# Fitting a minibinder to a Bacteroides thioredoxin-like protein

A tyrosine flanked by an arginine and an isoleucine sits in a loop of our target, a thioredoxin-like fold domain-containing protein from Bacteroides. It offers a ring to lean against and a hydroxyl for hydrogen bonding.

Target sequence: MVEQNISSLLNQDVDRLKGMQILSLDSVVGETEKCVIVYIFNYYDCETCIDKGFEIVNLIDNSKKREYVKVIVSMFHEVTSTQKRNSYRGFIYKDKNDLIRKELRYIPTPVMIIVDNNCRIRDACIFEISQDKKQLDDFIKKCLSIDD

Starting binder, 94 residues: HFVRLMLRLFVLAQQLMREVETDQREAAGKLFNLVRHHLSARKAAGEMSDDEPMTDADRDVVNRARNRIKRKAKVFDKHAELLQEMLAVIDEIR

Structure prediction before any mutation:
Amino acid sequence: MVEQNISSLLNQDVDRLKGMQILSLDSVVGETEKCVIVYIFNYYDCETCIDKGFEIVNLIDNSKKREYVKVIVSMFHEVTSTQKRNSYRGFIYKDKNDLIRKELRYIPTPVMIIVDNNCRIRDACIFEISQDKKQLDDFIKKCLSIDD
Amino acid sequence: HFVRLMLRLFVLAQQLMREVETDQREAAGKLFNLVRHHLSARKAAGEMSDDEPMTDADRDVVNRARNRIKRKAKVFDKHAELLQEMLAVIDEIR
Repeated sequence: MVEQNISSLLNQDVDRLKGMQILSLDSVVGETEKCVIVYIFNYYDCETCIDKGFEIVNLIDNSKKREYVKVIVSMFHEVTSTQKRNSYRGFIYKDKNDLIRKELRYIPTPVMIIVDNNCRIRDACIFEISQDKKQLDDFIKKCLSIDD
Repeated sequence: HFVRLMLRLFVLAQQLMREVETDQREAAGKLFNLVRHHLSARKAAGEMSDDEPMTDADRDVVNRARNRIKRKAKVFDKHAELLQEMLAVIDEIR
């Protein structure tokens, strides 16, 4: 008997992302030889999950890697209250034409991805209520030590 | 029984998200998140056993999912077969 749970289903999505090239991110990541950490969320996502992602964004921002963190709202929508609640002062890119979602062939959001200079995904973390703490801590360590 | 069927509903809602066009993505996303977040909350509470009876929260989520599918049937008219599979799973839960 094959047992499935929500974590194994989400891990399949993460495994699918690794190695994918997402060309529509080129305009967001810009010209750099370093990896970029991209946080993608939707306004209708779980509020605690959204806020958890911003906590990590702010942690990276404070670690002197602020220029390598990009925040994208997947739907074109104003998220001013969410931004204020999380004390995020950076720019939030908007996926106006649904290009990033389509290239990702949909992924549950909020999601944080590590993208190299060819727009290729090296690692990803999907945020959810039942977050595996060790898995999350390991991902944060990768974000903080990237390109060291 | 309940957890297994909700996981199937999760898979069907995820499939819908992969098939929708831009103008359908908000409706599909809200439906998917309703199912996903309930399952995640049960997992966080350690309540993933099929032996436990349905709670009021379980019944509420199932009813809300059913109502959203029926309210949005016109939005998803090209995905009618998938919606019918979802409703069949919901009927089996109820």

That tyrosine is target Y106, and the binder meets the surrounding surface mainly with its first two helices. All structures and binding outcomes here are computed predictions, not measurements. Each mutant is made from the best design so far and compared with it, and only an improvement is carried forward.

## S to K at position 40

With this swap, does the binder become less sticky toward the target?

Prediction: Yes, far less sticky. In helix 2, binder S40 hydrogen-bonds to target E128. Lysine instead lies against target L10 and E128 and makes a backbone hydrogen bond with S130, while binder L7, F10 and F32 each lose a contact. The long side chain probably shifts the fit.

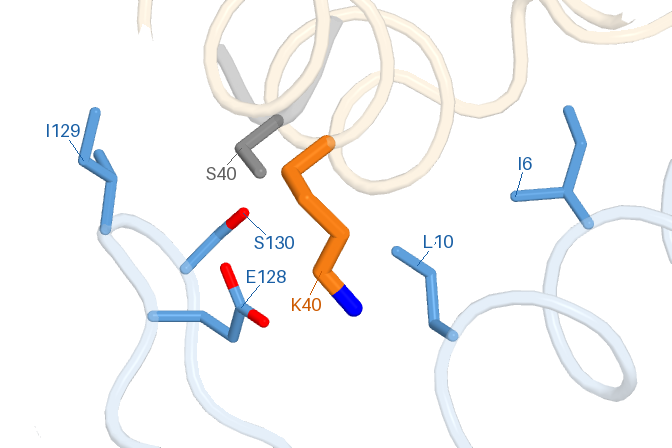
S to K at position 40, with the old side chain gray, the new one orange, and target residues including L10, E128 and S130 blue. Each close-up shows one of several predicted models, with close polar atoms joined by dashes; the text counts only contacts that most of the models share.

## L to T at position 7, Q to I at 14, M to L at 17, K to I at 30

Is this set neutral as far as binding goes?

Prediction: No, it's very detrimental. Binder I14 reaches target P108 but cannot make glutamine's hydrogen bond to target D13. Binder T7 and L17 only graze the surface, while I30 still rests on target Y44. A loosened helix 1 is a plausible cause.

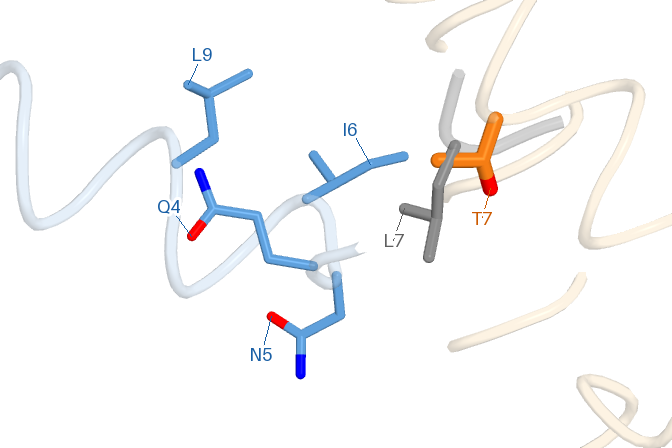
L to T at position 7, near target Q4 and N5.

## E to N at position 26, F to I at 32, H to R at 37, K to V at 43

Do these swaps leave binding unchanged?

Prediction: No, binding goes down sharply. Binder position 26 trades its hydrogen bond with target Y43 for one with R101. Further along helix 2, positions 32, 37 and 43 lose target P108, I129 and S7, respectively. No single swap can be blamed.

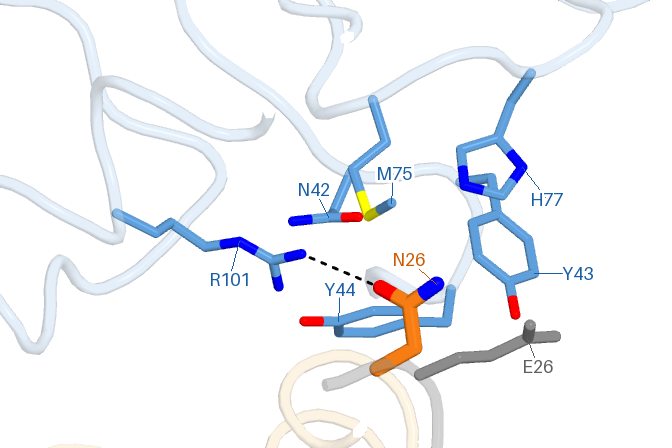
E to N at position 26, near target Y43, Y44 and R101.

## F to L at position 10, V to E at 20, S to A at 40, K to Y at 43

Is this mutant less sticky?

Prediction: Yes, much less. It cannot be placed reliably on the target, so its contacts are unknown. The swaps remove a ring that lies against target I6 and L9, along with the side chains that hydrogen-bond to target E128 and S7.

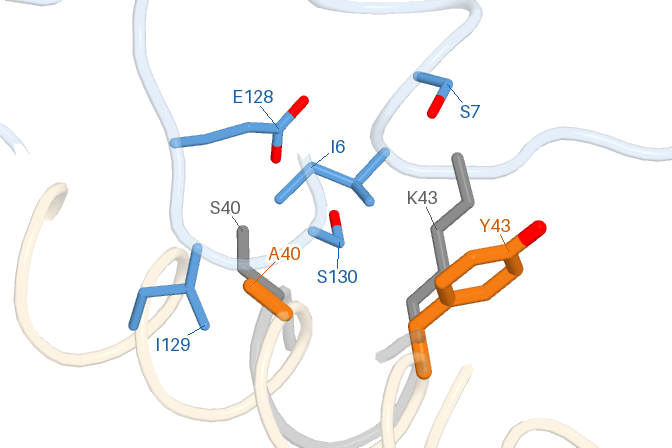
K to Y at position 43 and S to A at 40, laid onto the earlier pose near target S7 and E128.

## F to Y at position 10

Is adding this hydroxyl a neutral change for binding?

Prediction: No, it's beneficial, and this mutant becomes the best design so far. In helix 1, either ring sits against target I6 and L9, a natural match for these hydrophobic side chains. No new hydrogen bond appears, and the contacts do not explain the gain.

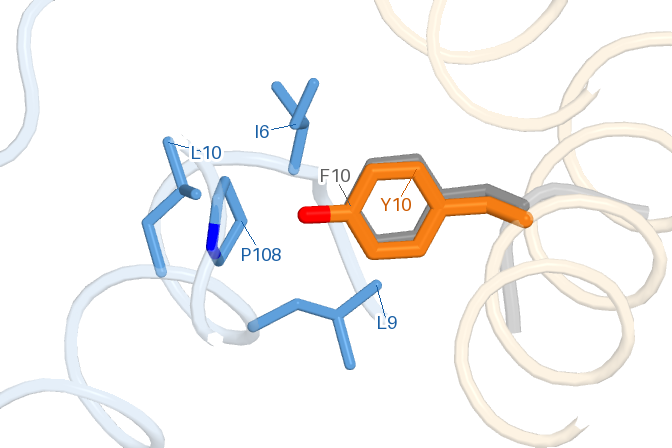
F to Y at position 10, beside target I6, L9 and L10.

## L to I at position 7, Q to E at 14, M to F at 17, K to L at 30

Does binding stay the same with these swaps?

Prediction: No, it drops steeply. The mutant has no dependable docked arrangement. Binder Q14 normally hydrogen-bonds to target D13 and the Y106 backbone. Glutamate lacks the amide donor and may repel that aspartate, though the other swaps could also matter.

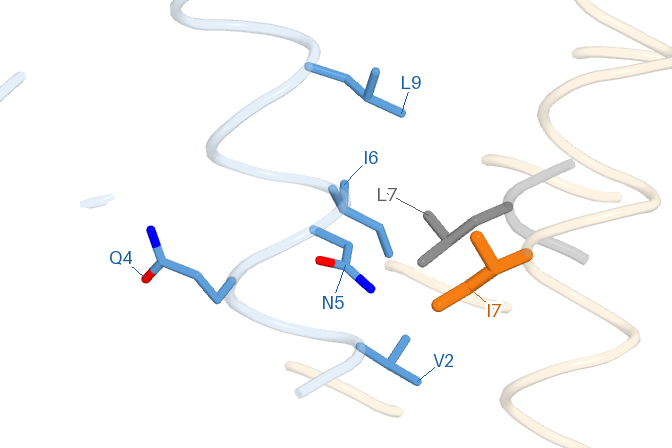
L to I at position 7, near target Q4 and N5.

## R to Y at position 4, N to H at 33, L to F at 39

With these swaps, does the binder lose stickiness?

Prediction: Yes, a great deal. Binder H33 keeps the hydrogen bond to target D45, and binder F39 meets target I6 more fully than leucine does. However, helix 1 loses contacts with target Q4, I6 and L9, so the local gains may come at its expense.

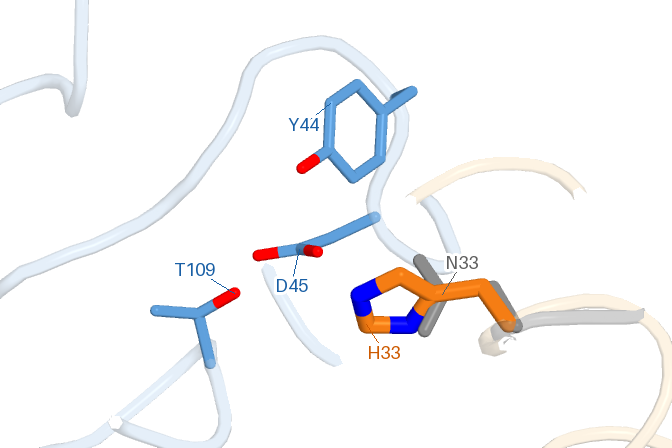
N to H at position 33, beside target Y44 and D45.

## Q to L at position 14, R to E at 36, D to H at 50

Is this combination neutral for binding?

Prediction: No, it's strongly detrimental. No trustworthy pose emerges. Binder R36 hydrogen-bonds to the backbone of target T109 and F127 and forms a salt bridge with E128, so reversing its charge is a likely culprit. Leucine also removes the hydrogen-bonding side chain at binder position 14, while loop residue D50 has no steady contact to lose.

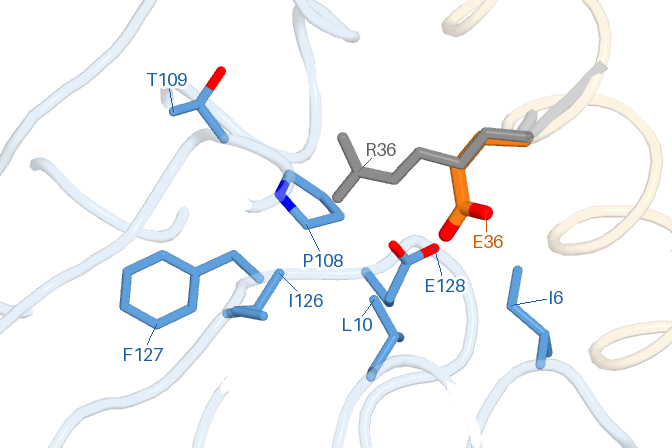
R to E at position 36, laid onto the earlier pose near target T109, F127 and E128.

## R to F at position 25

Does this swap leave binding unchanged?

Prediction: No, binding falls a long way. Binder R25, early in helix 2, forms a salt bridge with target D98, touches M75 and hydrogen-bonds to Y106. Phenylalanine keeps only packing against target Y106, which in this design seems too little compensation.

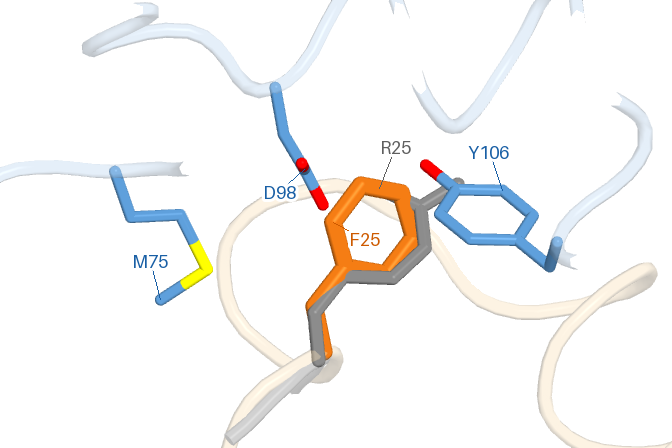
R to F at position 25, among target M75, D98 and Y106.

## Y to F at position 10, F to Y at 32, H to D at 37

Does this mutant become less sticky toward the target?

Prediction: No, it becomes stickier and is now the best design so far. Binder Y32 leans on target Y106 and hydrogen-bonds to it, whereas phenylalanine touches P108. Binder D37 keeps target I129 but loses C46, and binder R36 and L39 gain packing against target I6.

The new hydroxyl is an attractive explanation, but it is not tested alone. All three swaps carry forward, including the return to F10, which undoes an earlier improvement.

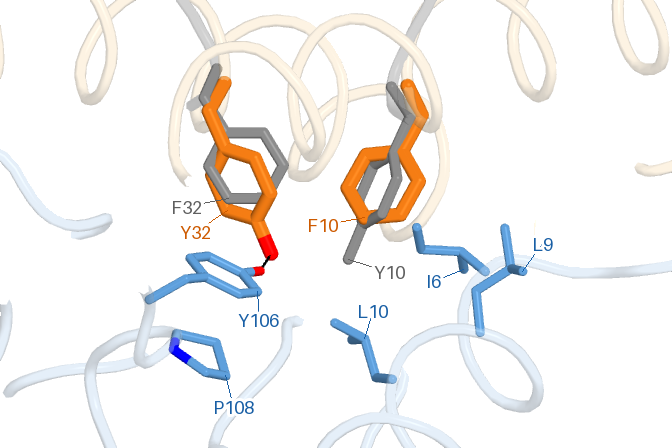
Y to F at position 10 and F to Y at 32, with target I6, L9, Y106 and P108.

## R to A at position 18, Y to N at 32, A to L at 41, A to R at 44

As far as binding goes, are these swaps neutral?

Prediction: No, they're highly detrimental. The mutant's placement is uncertain. Two binder side chains that touch target Y106 shrink, while two alanines against target I129 and S130 grow. This could leave a gap in one place and crowding in another.

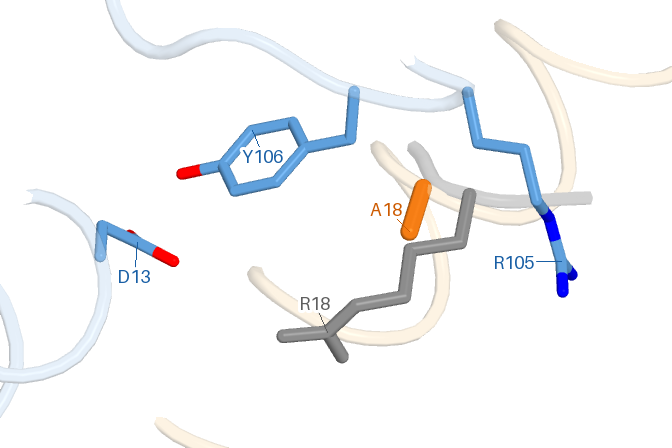
R to A at position 18, laid onto the earlier pose near target R105 and Y106.

## L to A at position 7, V to F at 11, T to K at 22

Is binding unchanged in this mutant?

Prediction: No, it goes down greatly. There is no reliable complex to inspect. Binder T22 hydrogen-bonds to target D98 and K102, a role that a long, positive lysine may fill poorly. Alanine also removes most of the side chain that meets target Q4 and N5.

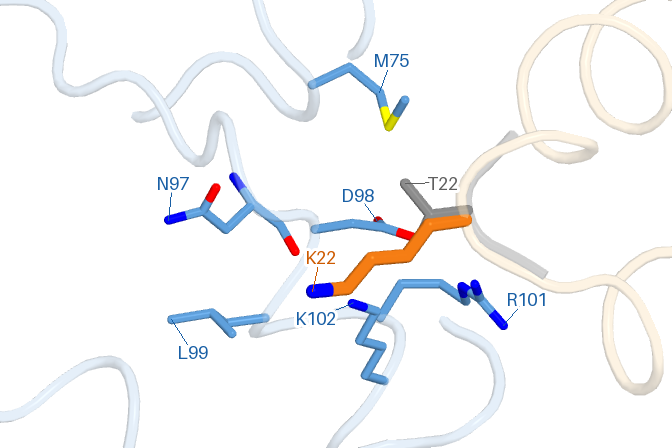
T to K at position 22, laid onto the earlier pose near target D98 and K102.

## F to M at position 10, R to F at 25, E to K at 26, Y to F at 32

Do these swaps make the binder less sticky?

Prediction: Yes, less sticky, though the drop is milder than the earlier ones. Binder M10 adds target L10 to its hydrophobic contacts, and binder K26 still hydrogen-bonds to target Y43. But position 25 loses its salt bridge to target D98 and position 32 its hydrogen bond to target Y106, losses that may outweigh the new packing.

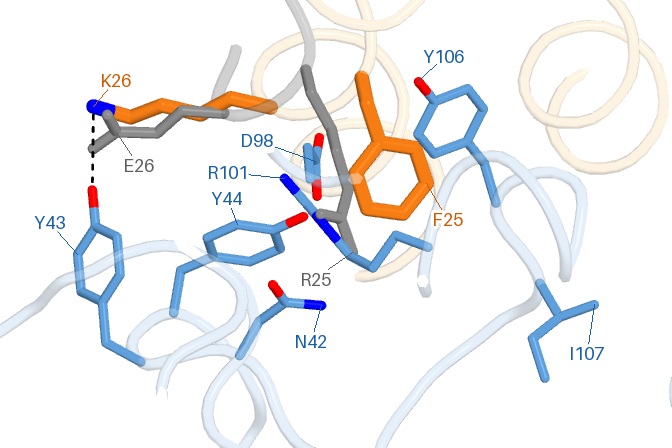
R to F at position 25 and E to K at 26, near target Y43, D98, R101 and Y106.

## R to L at position 18, E to K at 21, S to G at 40, K to L at 43

Is this a neutral set of changes for binding?

Prediction: No, it's severely detrimental. The new contacts cannot be assigned with confidence. Binder G40 and L43 lack the groups that hydrogen-bond to target E128 and S7, and glycine may also destabilize helix 2. The contact between binder R18 and target Y106 is at risk too.

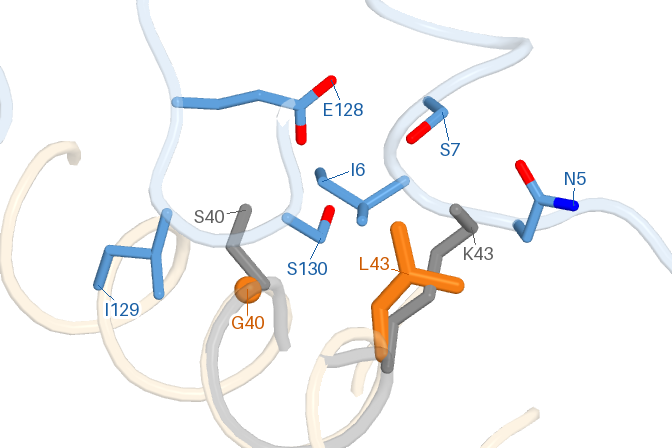
K to L at position 43 and S to G at 40, laid onto the earlier pose near target S7 and E128.

## S to K at position 40, alongside Y32 and D37

In this newer background, does the swap leave binding unchanged?

Prediction: No, binding again goes down sharply. Lysine replaces serine's hydrogen bond to target E128 with a salt bridge, yet binder L7 loses target Q4 and N5, and binder F10 loses target I6. Size appears to matter more here than matching charges.

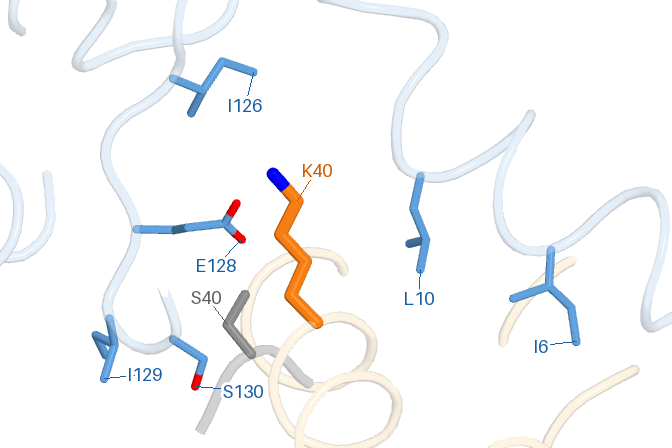
S to K at position 40, beside target L10, E128 and I129.

## V to I at position 11, Q to S at 14, E to R at 26

Is the binder less sticky with these swaps?

Prediction: Yes, far less. Binder I11 packs more fully against target L9, and binder R26 keeps target Y43 while losing Y44. Binder S14 has no steady contact, probably because it is too short to reach target D13 as glutamine does.

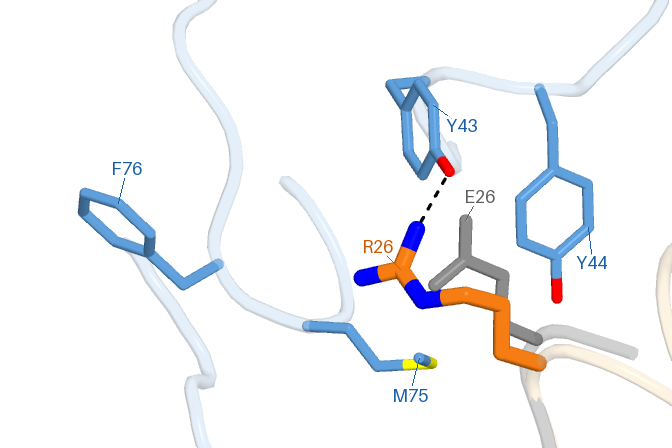
E to R at position 26, beside target Y43 and Y44.

## V to Y at position 11, Q to R at 14, R to F at 25, E to D at 52

Taken together, are these swaps neutral for binding?

Prediction: No, they're beneficial, and all four enter the best design so far. Binder R14 turns the hydrogen bond with target D13 into a salt bridge and lies against Y106, despite the nearby positive charge of target R16. Binder Y11 rests on target L9, which valine only brushes. Binder loop position 52 has no steady contact either way.

Binder F25 gives up the salt bridge to target D98 but packs against M75 and R101, unlike its placement when tried alone. It may fit better in this company, or the helix 1 swaps may simply cover its cost.

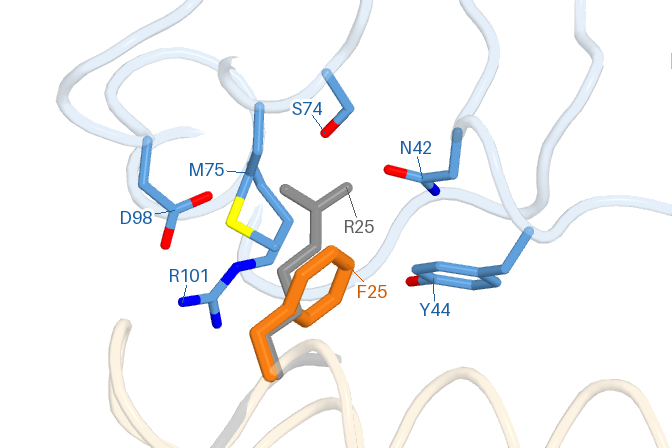
R to F at position 25, among target M75, D98 and R101.

## Y to R at position 32, N to Q at 33, R to Q at 36, L to I at 39

Does binding hold steady through these swaps?

Prediction: No, it falls steeply. The mutant finds no convincing position on the target. The original side chains hydrogen-bond to target Y106, D45 and the T109 backbone and cover I6, so replacing them together probably undoes the fit of the middle of helix 2.

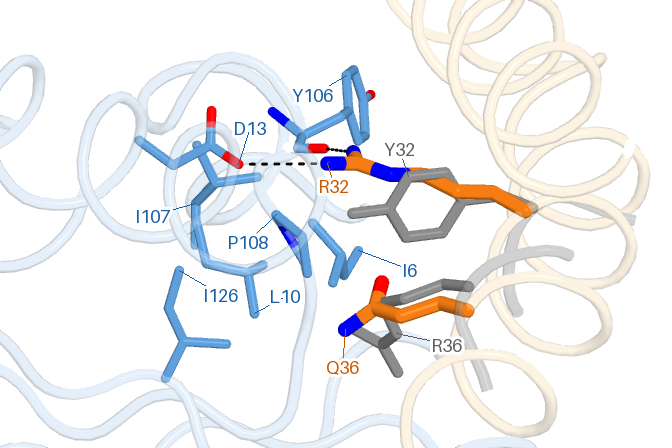
R to Q at position 36 and Y to R at 32, near target I6, L10 and Y106.

## The resulting design and what the target wants

The overall best design is: HFVRLMLRLFYLARQLMREVETDQFEAAGKLYNLVRDHLSARKAAGEMSDDDPMTDADRDVVNRARNRIKRKAKVFDKHAELLQEMLAVIDEIR

It differs from the start by Y11, R14, F25, Y32, D37 and D52, and its predicted binding is far better. These swaps arrive in groups, so none earns individual credit.

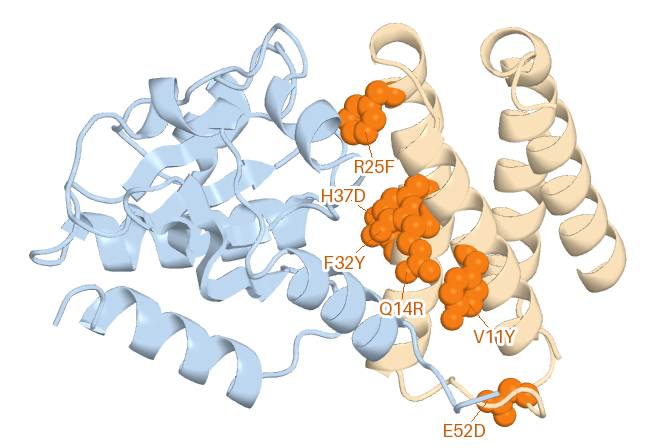
The whole final complex, with the target pale blue, the binder pale orange, and side chains that differ from the start as orange spheres.

On binder helix 1, the predictions favor aromatic rings at positions 10 and 11 against the target's I6, L9 and L10 patch, and a long hydrogen-bond donor at 14, arginine in the best design, facing target D13. Binder R14, R18 and Y32 together surround target Y106.

On helix 2, they favor keeping polar partners matched: binder T22 with target D98, E26 with target Y43, N33 with target D45, R36 with the target T109 backbone, S40 with target E128, and K43 with target S7. Position 25 takes arginine or phenylalanine depending on the other swaps, and alanines remain at 41 and 44.

The clearest thing to avoid is lysine at binder position 40, even when it offers a salt bridge. With less certainty, because the swaps come in groups, the predictions also argue against removing the donor at 14, replacing R36 or K43, and shrinking the side chains around target Y106.